# Editing an antibody Fv against an S1 motif domain-containing protein

The target is an S1 motif domain-containing protein from Hymenobacter.

Target sequence: MTTQLAREQLAQAYPCGTNVSGTVTITPQFGVFVQLDGFPDDVLALLEIVHIPNLNYQHYPNDFPIGARIEATVLGWTENSGQVRLTQLNHQNQLLVE

Starting Fv, numbered sequentially along each chain: VH: QVQLTESGPGLVAPSQSLSITCTVSGFLHTYDFDHWVRQPPGKGLEWLVVIPNDNYKTYNSALKSRLSISKDNSKSQVFLKMNSLQTDDTAMYYCARTFDMEYWGQGTTLTVSS VL: DIELTQSPATLSVTPGDSVSLSCRASQSISFVLHWYQQKSHESPRLLIKYASYSESGIPSRFSGSGSGTDFTLSINSVETEDFGMYFCQQGLKPPLTFGGGTKLEIK

Co-folded model of the target and the binder:
């Protein structure tokens, strides 16, 4: 289990806007969990379907098979540096908050 | 802080339609998942539907023919409509927010009775 | 639909006891299992998400474990405010489903 201090250090190193890469691990109906390169196995990273540009929802998750490589940007970290939230929206497609 | 408040009619006759509203305040961001979940008196929880901010909707297939969900982002409101109410639709109706259903409203009671 | 079976249905304990509540899924849900507490006349309160991650503000006496089909919520040294209903919920595949609940009550 990754310690709280280690999670806080990761959050400082990977703030909102950092580009990251990883591997698809599981695809719940509404989002893709990603094992980020160099991250501990117990630090969950989630790319929600609303953050995937041009997604064909009827075919999801066909474009995200387990083991596939993806690139994304850190949107933020949940409370207590628990989990990473990811986005694939760029500046032109971004409908993010303030 | 994020706060969710449900409002609805309370008492409705059988065969009528339900309309209930969830009002969300204390935004975290403009995109988020909104769910409706109901709980009959003394029973467990039944998930009904989810709507992300871009109007993608996934309904519990058992109830899909009677349910309709929509959002008005300018008012921070989520709307649930249910047609053809029967007495076994009597329940507490909750809205919940985020992918993990982290935030729940206080619920609004619907009683379906003659 | 993914069915969640909670056991026991009722658990009668004295404050200070340590307890474990079980949730079993009808097929693998990996780690996508959440635990909720619901006290009488209140909304559900998220305790543990993704099998083992505590929600902010949850007392450390609550912990979760398991993966695949078998999951456990543990309460170390039950306090009087802990009595109520406990539900598990799978978030992997629609329809999202809840277990039938375990009632934690005073002996």
């Amino acid at each position: 289990m990754t310690t709280q201090l280690a999670r806080e250090q990761l959050a400082q190193a990977y703030p909102c806007g950092t580009n990251v890469s990883g591997t698809v691990t599981i695809t719940p109906q509404f989002g893709v969990f990603v094992q980020l390169d160099g991250f501990p196995d117990d630090v969950l990273a989630l790319l929600e379907i609303v953050h995937i540009p041009n997604l064909n929802y009827q075919h999801y998750p066909n474009d995200f098979p387990i083991g596939a490589r993806i690139e994304a940007t850190v949107l933020g970290w949940t409370e207590n540096s628990g989990q990473v939230r990811l986005t694939q929206l760029n500046h032109q497609n971004q409908l993010l908050v303030e | 802080q994020v706060q969710l408040t449900e409002s609805g009619p309370g008492l409705v006759a059988p065969s009528q339609s339900l309309s209930i509203t969830c009002t969300v305040s204390g935004f975290l961001h403009t995109y988020d998942f909104d769910h409706w979940v109901r709980q009959p008196p003394g029973k467990g929880l039944e998930w009904l539907v989810v709507i992300p901010n871009d109007n993608y909707k996934t309904y519990n297939s058992a109830l899909k023919s009677r349910l309709s969900i929509s959002k008005d982002n300018s008012k921070s409101q989520v709307f649930l409509k249910m047609n053809s109410l029967q007495t076994d639709d009597t329940a507490m109706y909750y809205c919940a927010r985020t992918f993990d259903m982290e935030y729940w409203g206080q619920g609004t009671t619907l009683t379906v009775s003659s | 639909d993914i069915e969640l079976t909670q056991s026991p249905a009722t658990l009668s304990v004295t404050p200070g006891d340590s307890v474990s509540l079980s949730c079993r899924a009808s097929q693998s849900i990996s780690f996508v299992l959440h635990w909720y507490q619901q006290k009488s006349h209140e909304s559900p309160r998220l305790l543990i998400k993704y099998a083992s991650y505590s929600e902010s503000g949850i007392p450390s006496r609550f912990s979760g474990s398991g993966s695949g089909t078998d999951f456990t919520l543990s309460i170390n040294s039950v306090e009087t405010e802990d009595f109520g209903m406990y539900f598990c919920q799978q978030g992997l595949k629609p329809p999202l489903t809840f277990g039938g609940g375990t009632k934690l009550e005073i002996k």

All structures and binding effects here, however plausible, are computed rather than measured.

## The heavy-chain loops around target Phe30

Does heavy-chain p.Tyr56Asp/p.Phe99Tyr hurt or help predicted binding?

Result: It hurts greatly, so the starting design remains the reference, the best design so far. Heavy-chain Tyr56 lies against target Phe30, Ile49 and Tyr57, and heavy-chain Phe99 against target Phe30, Gly31, Leu46 and Glu48. Added polarity may suit this mostly oily patch poorly, but the mutant cannot be placed reliably, leaving its contacts unknown.

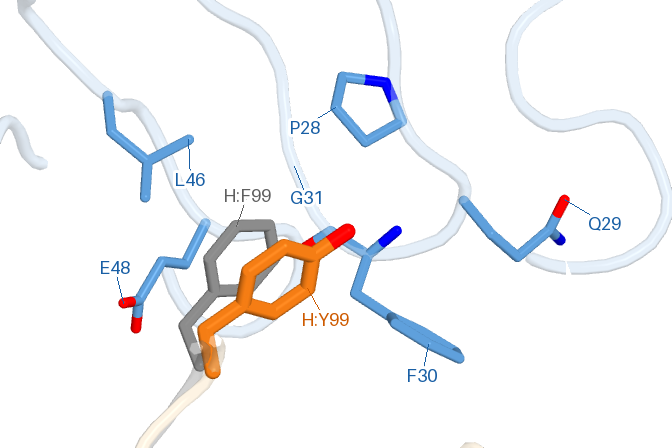
Heavy-chain p.Phe99Tyr overlaid on the reference pose near target Phe30 and Glu48, with the old side chain gray, the new one orange and target residues blue. These views use one predicted model apiece and draw its polar contacts as dashes; the description keeps to bonds found in a majority of the models.

Suppose heavy-chain p.Asp54Tyr/p.Asp100Pro is present: is the Fv expected to become a poorer binder?

Result: Yes, a far poorer one in the prediction. Heavy-chain Asp54 has no consistent target partner, while Asp100 forms a salt bridge with target Arg85. Proline removes that charge and may distort CDR-H3, though without a dependable model neither edit can be singled out.

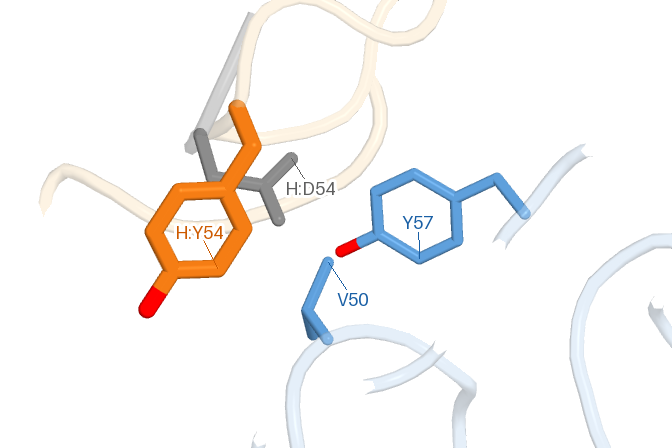
Heavy-chain p.Asp54Tyr beside target Val50 and Tyr57.

By your best estimate, does heavy-chain p.Tyr56Lys/light-chain p.Pro94Glu strengthen, weaken or preserve binding?

Result: It weakens it sharply, by this estimate. Heavy-chain Tyr56 and light-chain Pro94 both touch target Phe30, and the proline also meets target Gln29. The mutant's placement is uncertain, but burying charges beside that ring would plausibly be costly.

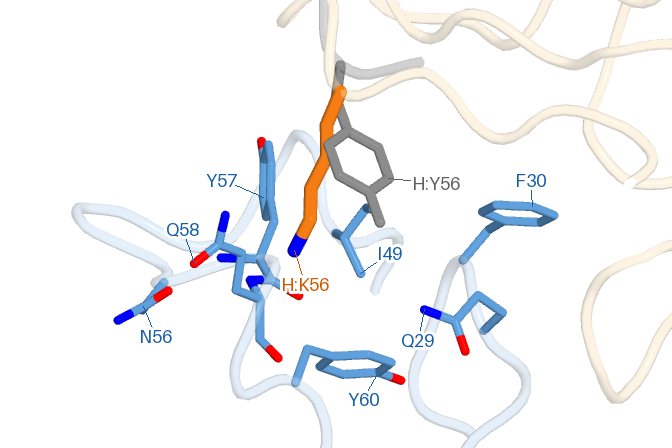
Heavy-chain p.Tyr56Lys overlaid on the reference pose near target Phe30, Ile49 and Tyr57.

## The light-chain loops and neighbouring CDR-H3

Is predicted binding gained or reduced with light-chain p.Tyr50Ser/p.Leu92Arg?

Result: Greatly reduced. Light-chain Tyr50 covers target Phe33, Leu44 and Gln83, while light-chain Leu92 rests on target Ile26 and Pro28 and shares a backbone hydrogen bond with target Gln29. No trustworthy complex emerges; serine may be too small for its patch, and arginine too polar.

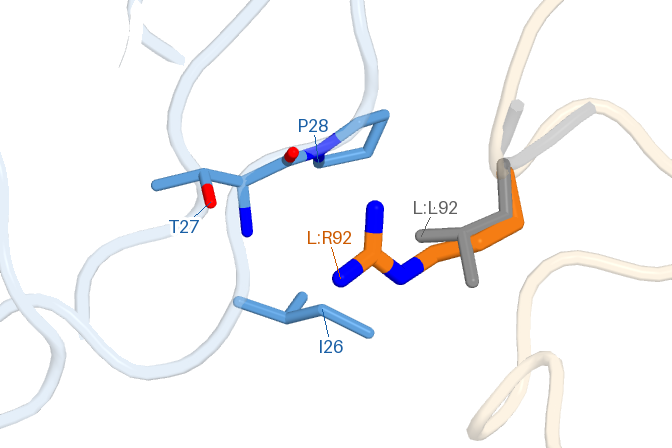
Light-chain p.Leu92Arg overlaid on the reference pose near target Ile26 and Pro28.

How would you characterise the impact of light-chain p.Phe31Tyr/p.Leu92Gln on the modelled bound state?

Result: It is predicted to be strongly destabilised. Light-chain Phe31 contacts target Ile26, Phe33 and Leu44, sharing the isoleucine with light-chain Leu92. Both edits bring polar groups to a hydrophobic surface with little change in size. That suggests a chemical mismatch, although the new contacts are unresolved.

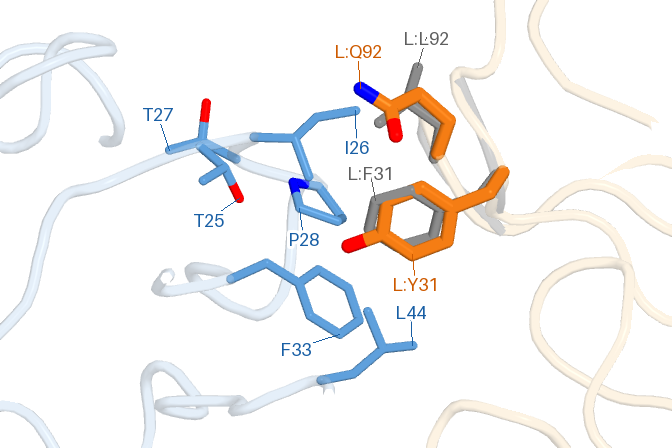
Light-chain p.Phe31Tyr/p.Leu92Gln overlaid on the reference pose near target Ile26, Pro28, Phe33 and Leu44.

Does heavy-chain p.Phe99Thr/light-chain p.Pro94Leu hurt or help predicted binding?

Result: It helps, and this mutant becomes the reference. Heavy-chain Thr99 gives up the ring's contacts with target Gly31 and Leu46, keeps target Phe30 and now hydrogen-bonds to target Glu48. Light-chain Leu94 meets target Gln29 and Phe30, as proline does. Elsewhere, light-chain Ser56 loses its hydrogen bond to target Glu79. A hydroxyl is a natural partner for a carboxylate, but the gain could come from either edit.

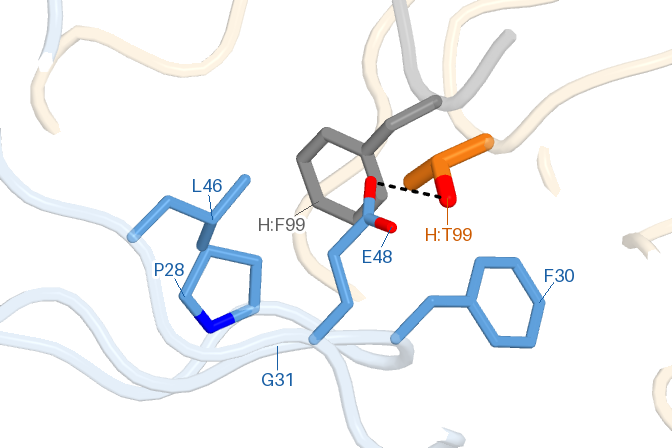
Heavy-chain p.Phe99Thr among target Phe30, Leu46 and Glu48.

Suppose light-chain p.Ser30Arg/p.Phe31Leu is added: is a poorer binder expected?

Result: Yes, a much poorer one is predicted. Light-chain Ser30 only grazes target Ile26, whereas its neighbour Phe31 spans target Ile26, Phe33 and Leu44. Leucine may lack the ring's breadth, or arginine may intrude; there is no reliable structure to tell which.

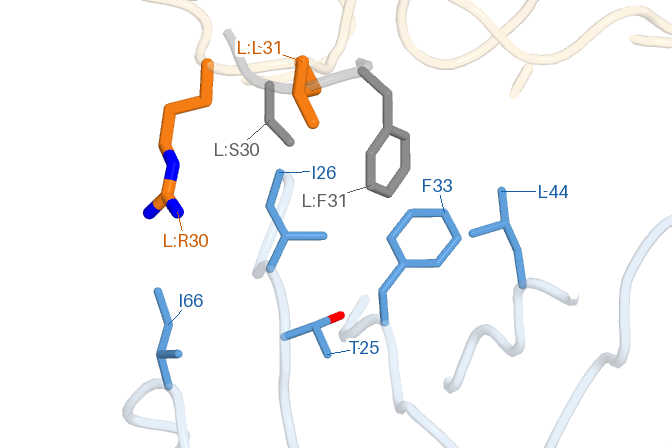
Light-chain p.Ser30Arg/p.Phe31Leu near target Ile26, Phe33 and Leu44.

Would you estimate that light-chain p.Ser30Leu/p.Tyr50Trp strengthens, weakens or preserves binding?

Result: It weakens it greatly, by this estimate. Light-chain Leu30 settles onto target Ile26, and light-chain Trp50 keeps tyrosine's contacts with target Phe33 and Leu44. Their light-chain neighbours suffer, however: Phe31 loses target Leu44, Leu92 loses target Ile26, and Tyr53 loses its hydrogen bond to the backbone of target Asp42. The extra bulk may displace them.

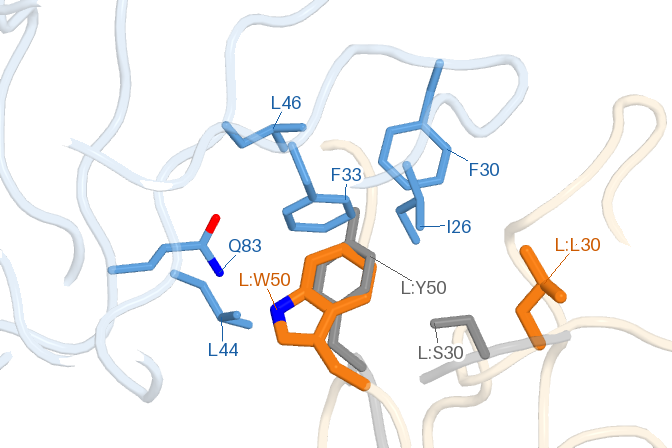
Light-chain p.Ser30Leu/p.Tyr50Trp near target Ile26, Phe33 and Leu44.

Is predicted binding gained or reduced with light-chain p.Phe31Ile/p.Tyr53Leu?

Result: Reduced. Light-chain Ile31 retains target Leu44 but misses Ile26 and Phe33. Light-chain Leu53 touches target Gln83 instead of Leu44 and has no hydroxyl for the target Asp42 backbone. Heavy-chain Asn53 also loses a hydrogen bond to target Tyr57, and light-chain Leu92 leaves target Ile26. The aliphatic replacements seem to lack the rings' reach.

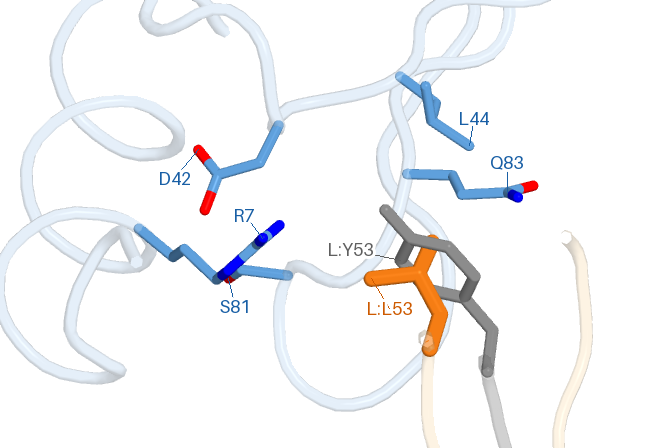
Light-chain p.Tyr53Leu near target Asp42, Leu44 and Gln83.

## The heavy-chain edge at target Val50 and Tyr57

How would you characterise the impact of heavy-chain p.Asn53Glu on the modelled bound state?

Result: It is predicted to be destabilised. Heavy-chain Glu53 keeps asparagine's hydrogen bond to target Tyr57 and also leans against that residue, while light-chain Leu92 loses target Ile26. These contacts do not clearly explain the decline.

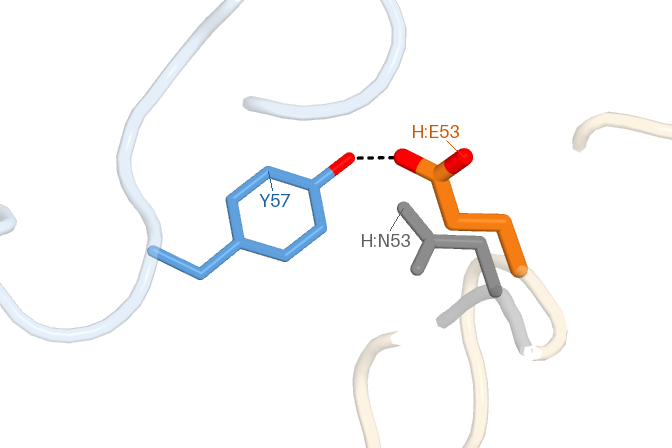
Heavy-chain p.Asn53Glu beside target Tyr57.

Does heavy-chain p.Tyr31Arg/p.Pro52Tyr hurt or help predicted binding?

Result: It helps, and both edits join the reference. Heavy-chain Tyr31 has no lasting contact beforehand, whereas Arg31 hydrogen-bonds to the backbone of target Val50 and lies against target Leu89. Heavy-chain Pro52 merely brushes target Val50, but Tyr52 covers target Phe30, Ile49, Val50 and Tyr57. The bond from light-chain Ser56 to target Glu79 also returns. Both new side chains appear to reach underused surface, though their separate contributions are unknown.

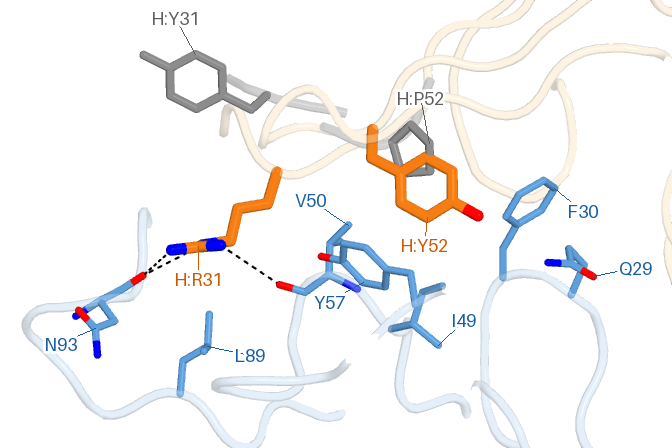
Heavy-chain p.Tyr31Arg/p.Pro52Tyr with target Phe30, Ile49, Val50, Tyr57 and Leu89.

Suppose heavy-chain p.Asp54Ser is present: is the Fv expected to bind more poorly?

Result: Yes, more poorly in the prediction. In the current reference, heavy-chain Asp54 both touches and hydrogen-bonds to target Tyr57. Serine keeps only the touch. Target Val50 also loses its bond to heavy-chain Arg31 and its contact with heavy-chain Tyr52, suggesting that aspartate helps position this whole edge.

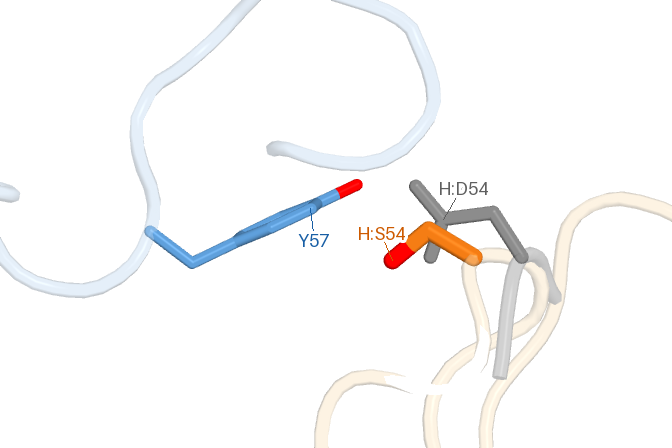
Heavy-chain p.Asp54Ser beside target Tyr57.

## The light-chain face at target Pro28 and Phe33

By your best estimate, does light-chain p.Leu92Met strengthen, weaken or preserve binding?

Result: It strengthens it, by this estimate, and enters the reference. Light-chain Met92 keeps target Pro28 and the backbone bond with target Gln29, while target Ile26 passes to light-chain Ser30. Heavy-chain Arg31 gains target His51. The salt bridge from heavy-chain Asp100 to target Arg85 disappears, so it seems dispensable. Unbranched methionine may let the interface settle while remaining nonpolar, unlike arginine or glutamine.

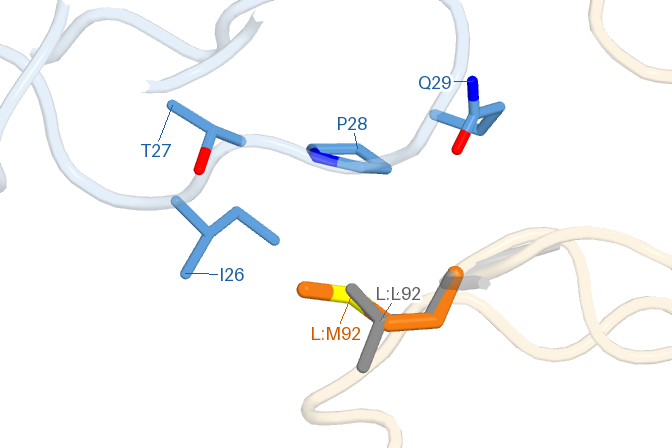
Light-chain p.Leu92Met near target Ile26, Pro28 and Gln29.

Is predicted binding gained or reduced with light-chain p.Tyr50Leu?

Result: Reduced. Light-chain Tyr50 reaches target Phe33, Leu44 and Gln83; leucine reaches only the first. Target Phe30 loses heavy-chain His35, Val50 and Tyr52 while gaining light-chain Val32, and heavy-chain Tyr56 picks up target Gln58. Tyrosine's size and shape may keep both chains aligned on the target, consistent with the serine and tryptophan mutants.

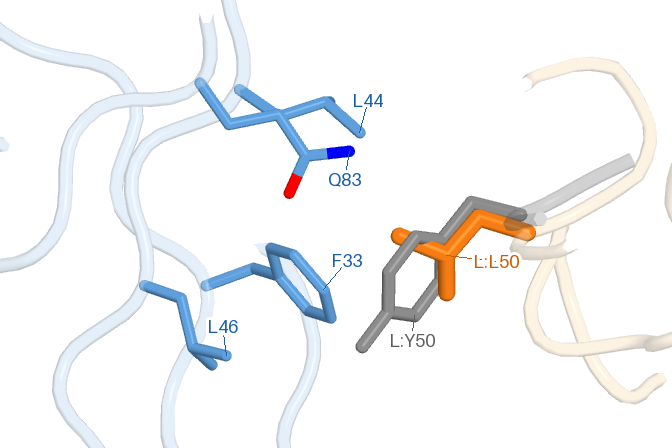
Light-chain p.Tyr50Leu near target Phe33, Leu44 and Gln83.

## Both chains around target Phe30 and Val50

How would you characterise the impact of heavy-chain p.Tyr52Phe/p.Thr99Ala on the modelled bound state?

Result: It is predicted to be destabilised. Heavy-chain Phe52 retains only target Val50, and heavy-chain Ala99 touches target Phe30 without bonding to Glu48. Heavy-chain Arg31 loses its packing against target Val50, His51 and Leu89, although heavy-chain Tyr56 regains target Phe30. Each edit removes a hydroxyl, and either could be responsible.

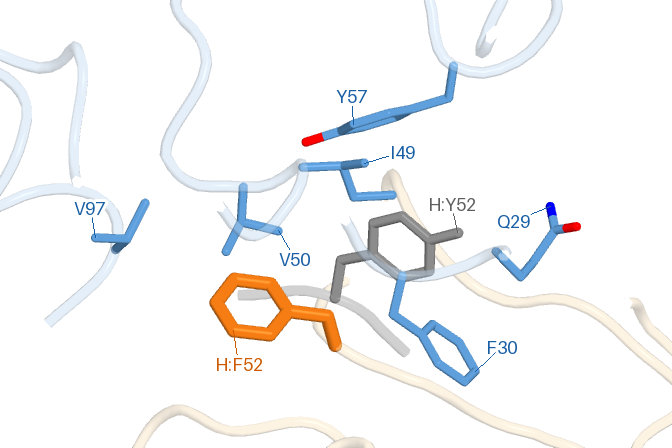
Heavy-chain p.Tyr52Phe among target Phe30, Ile49, Val50 and Tyr57.

Does heavy-chain p.Arg31Trp/light-chain p.Val32Phe hurt or help predicted binding?

Result: It hurts severely. The mutant trades away heavy-chain Arg31, which bonds to the target Val50 backbone, and puts a ring where compact light-chain Val32 meets target Pro28. Lost bonding or crowding could be the cause, but the complex is too uncertain to show it.

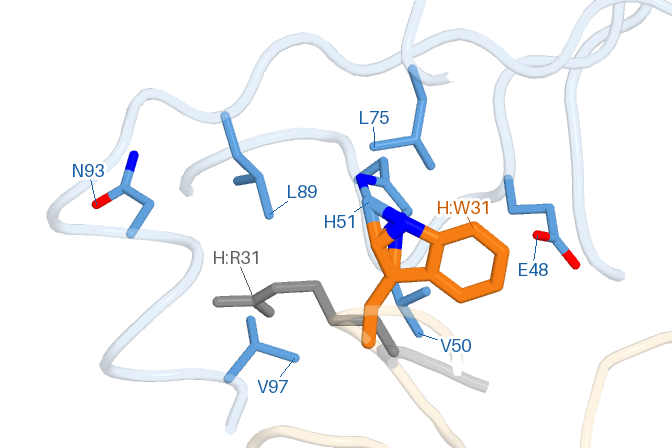
Heavy-chain p.Arg31Trp near target Val50, His51 and Leu89.

Suppose heavy-chain p.Thr99Val/light-chain p.Val32Met is present: is a poorer binder expected?

Result: No, it is predicted to be about as good, and the reference stays unchanged. Heavy-chain Val99, shaped like threonine, touches target Phe30 and Glu48 without the hydrogen bond. Light-chain Met32 keeps target Pro28 and adds target Ile26 and Phe33. Either that bond matters little or the added packing offsets its loss.

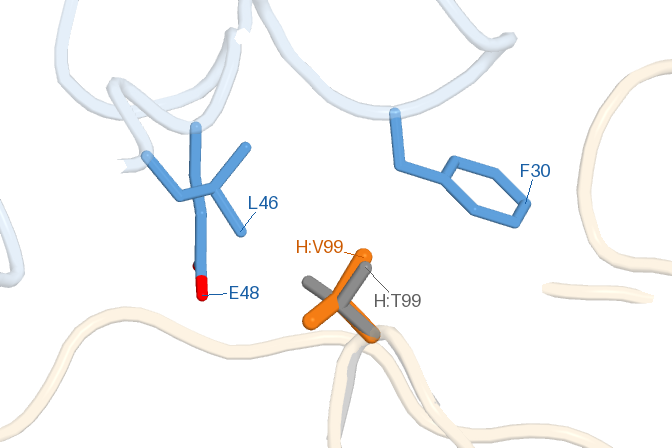
Heavy-chain p.Thr99Val near target Phe30, Leu46 and Glu48.

## The whole interface

The best design carries heavy-chain p.Tyr31Arg/p.Pro52Tyr/p.Phe99Thr and light-chain p.Leu92Met/p.Pro94Leu. Its interface is modelled with confidence, and it is predicted to bind far better than the starting Fv.

Final sequence: VH: QVQLTESGPGLVAPSQSLSITCTVSGFLHTRDFDHWVRQPPGKGLEWLVVIYNDNYKTYNSALKSRLSISKDNSKSQVFLKMNSLQTDDTAMYYCARTTDMEYWGQGTTLTVSS VL: DIELTQSPATLSVTPGDSVSLSCRASQSISFVLHWYQQKSHESPRLLIKYASYSESGIPSRFSGSGSGTDFTLSINSVETEDFGMYFCQQGMKLPLTFGGGTKLEIK

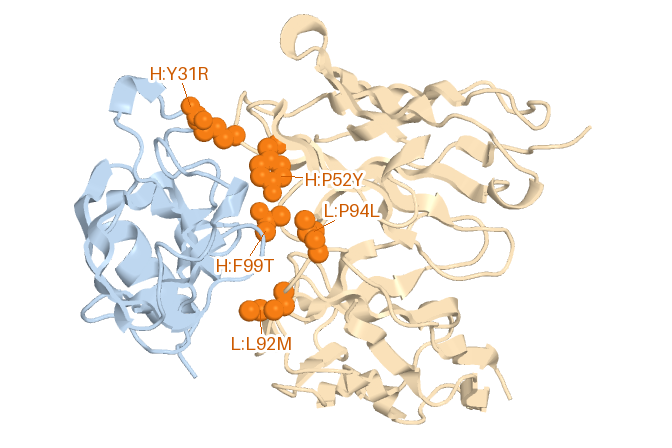
The final complex, with the target pale blue, the binder pale orange and side chains that differ from the start as orange spheres.

What does this target want from a binder?

The predictions favor a largely nonpolar enclosure for target Phe30, built from heavy-chain Phe33, His35, Val50, Tyr52 and Thr99 and light-chain Leu94 and Leu96. A small, branched residue seems to suit heavy-chain position 99, beside target Glu48. Along target Val50 and Tyr57, they favor a long hydrogen-bond donor, a broad ring and an acceptor: heavy-chain Arg31, Tyr52 and Asp54.

Over target Ile26, Phe33 and Leu44, they favor the aromatic light-chain Phe31, Tyr50 and Tyr53, with flexible, nonpolar light-chain Met92 against target Pro28. Single edits support heavy-chain Asn53 and Asp54 and light-chain Tyr50 and Met92; the other preferences rest on paired edits or contacts alone.

The predictions argue against adding charge over the hydrophobic patches, shrinking the light-chain rings, or adding bulk that costs neighbouring residues their contacts.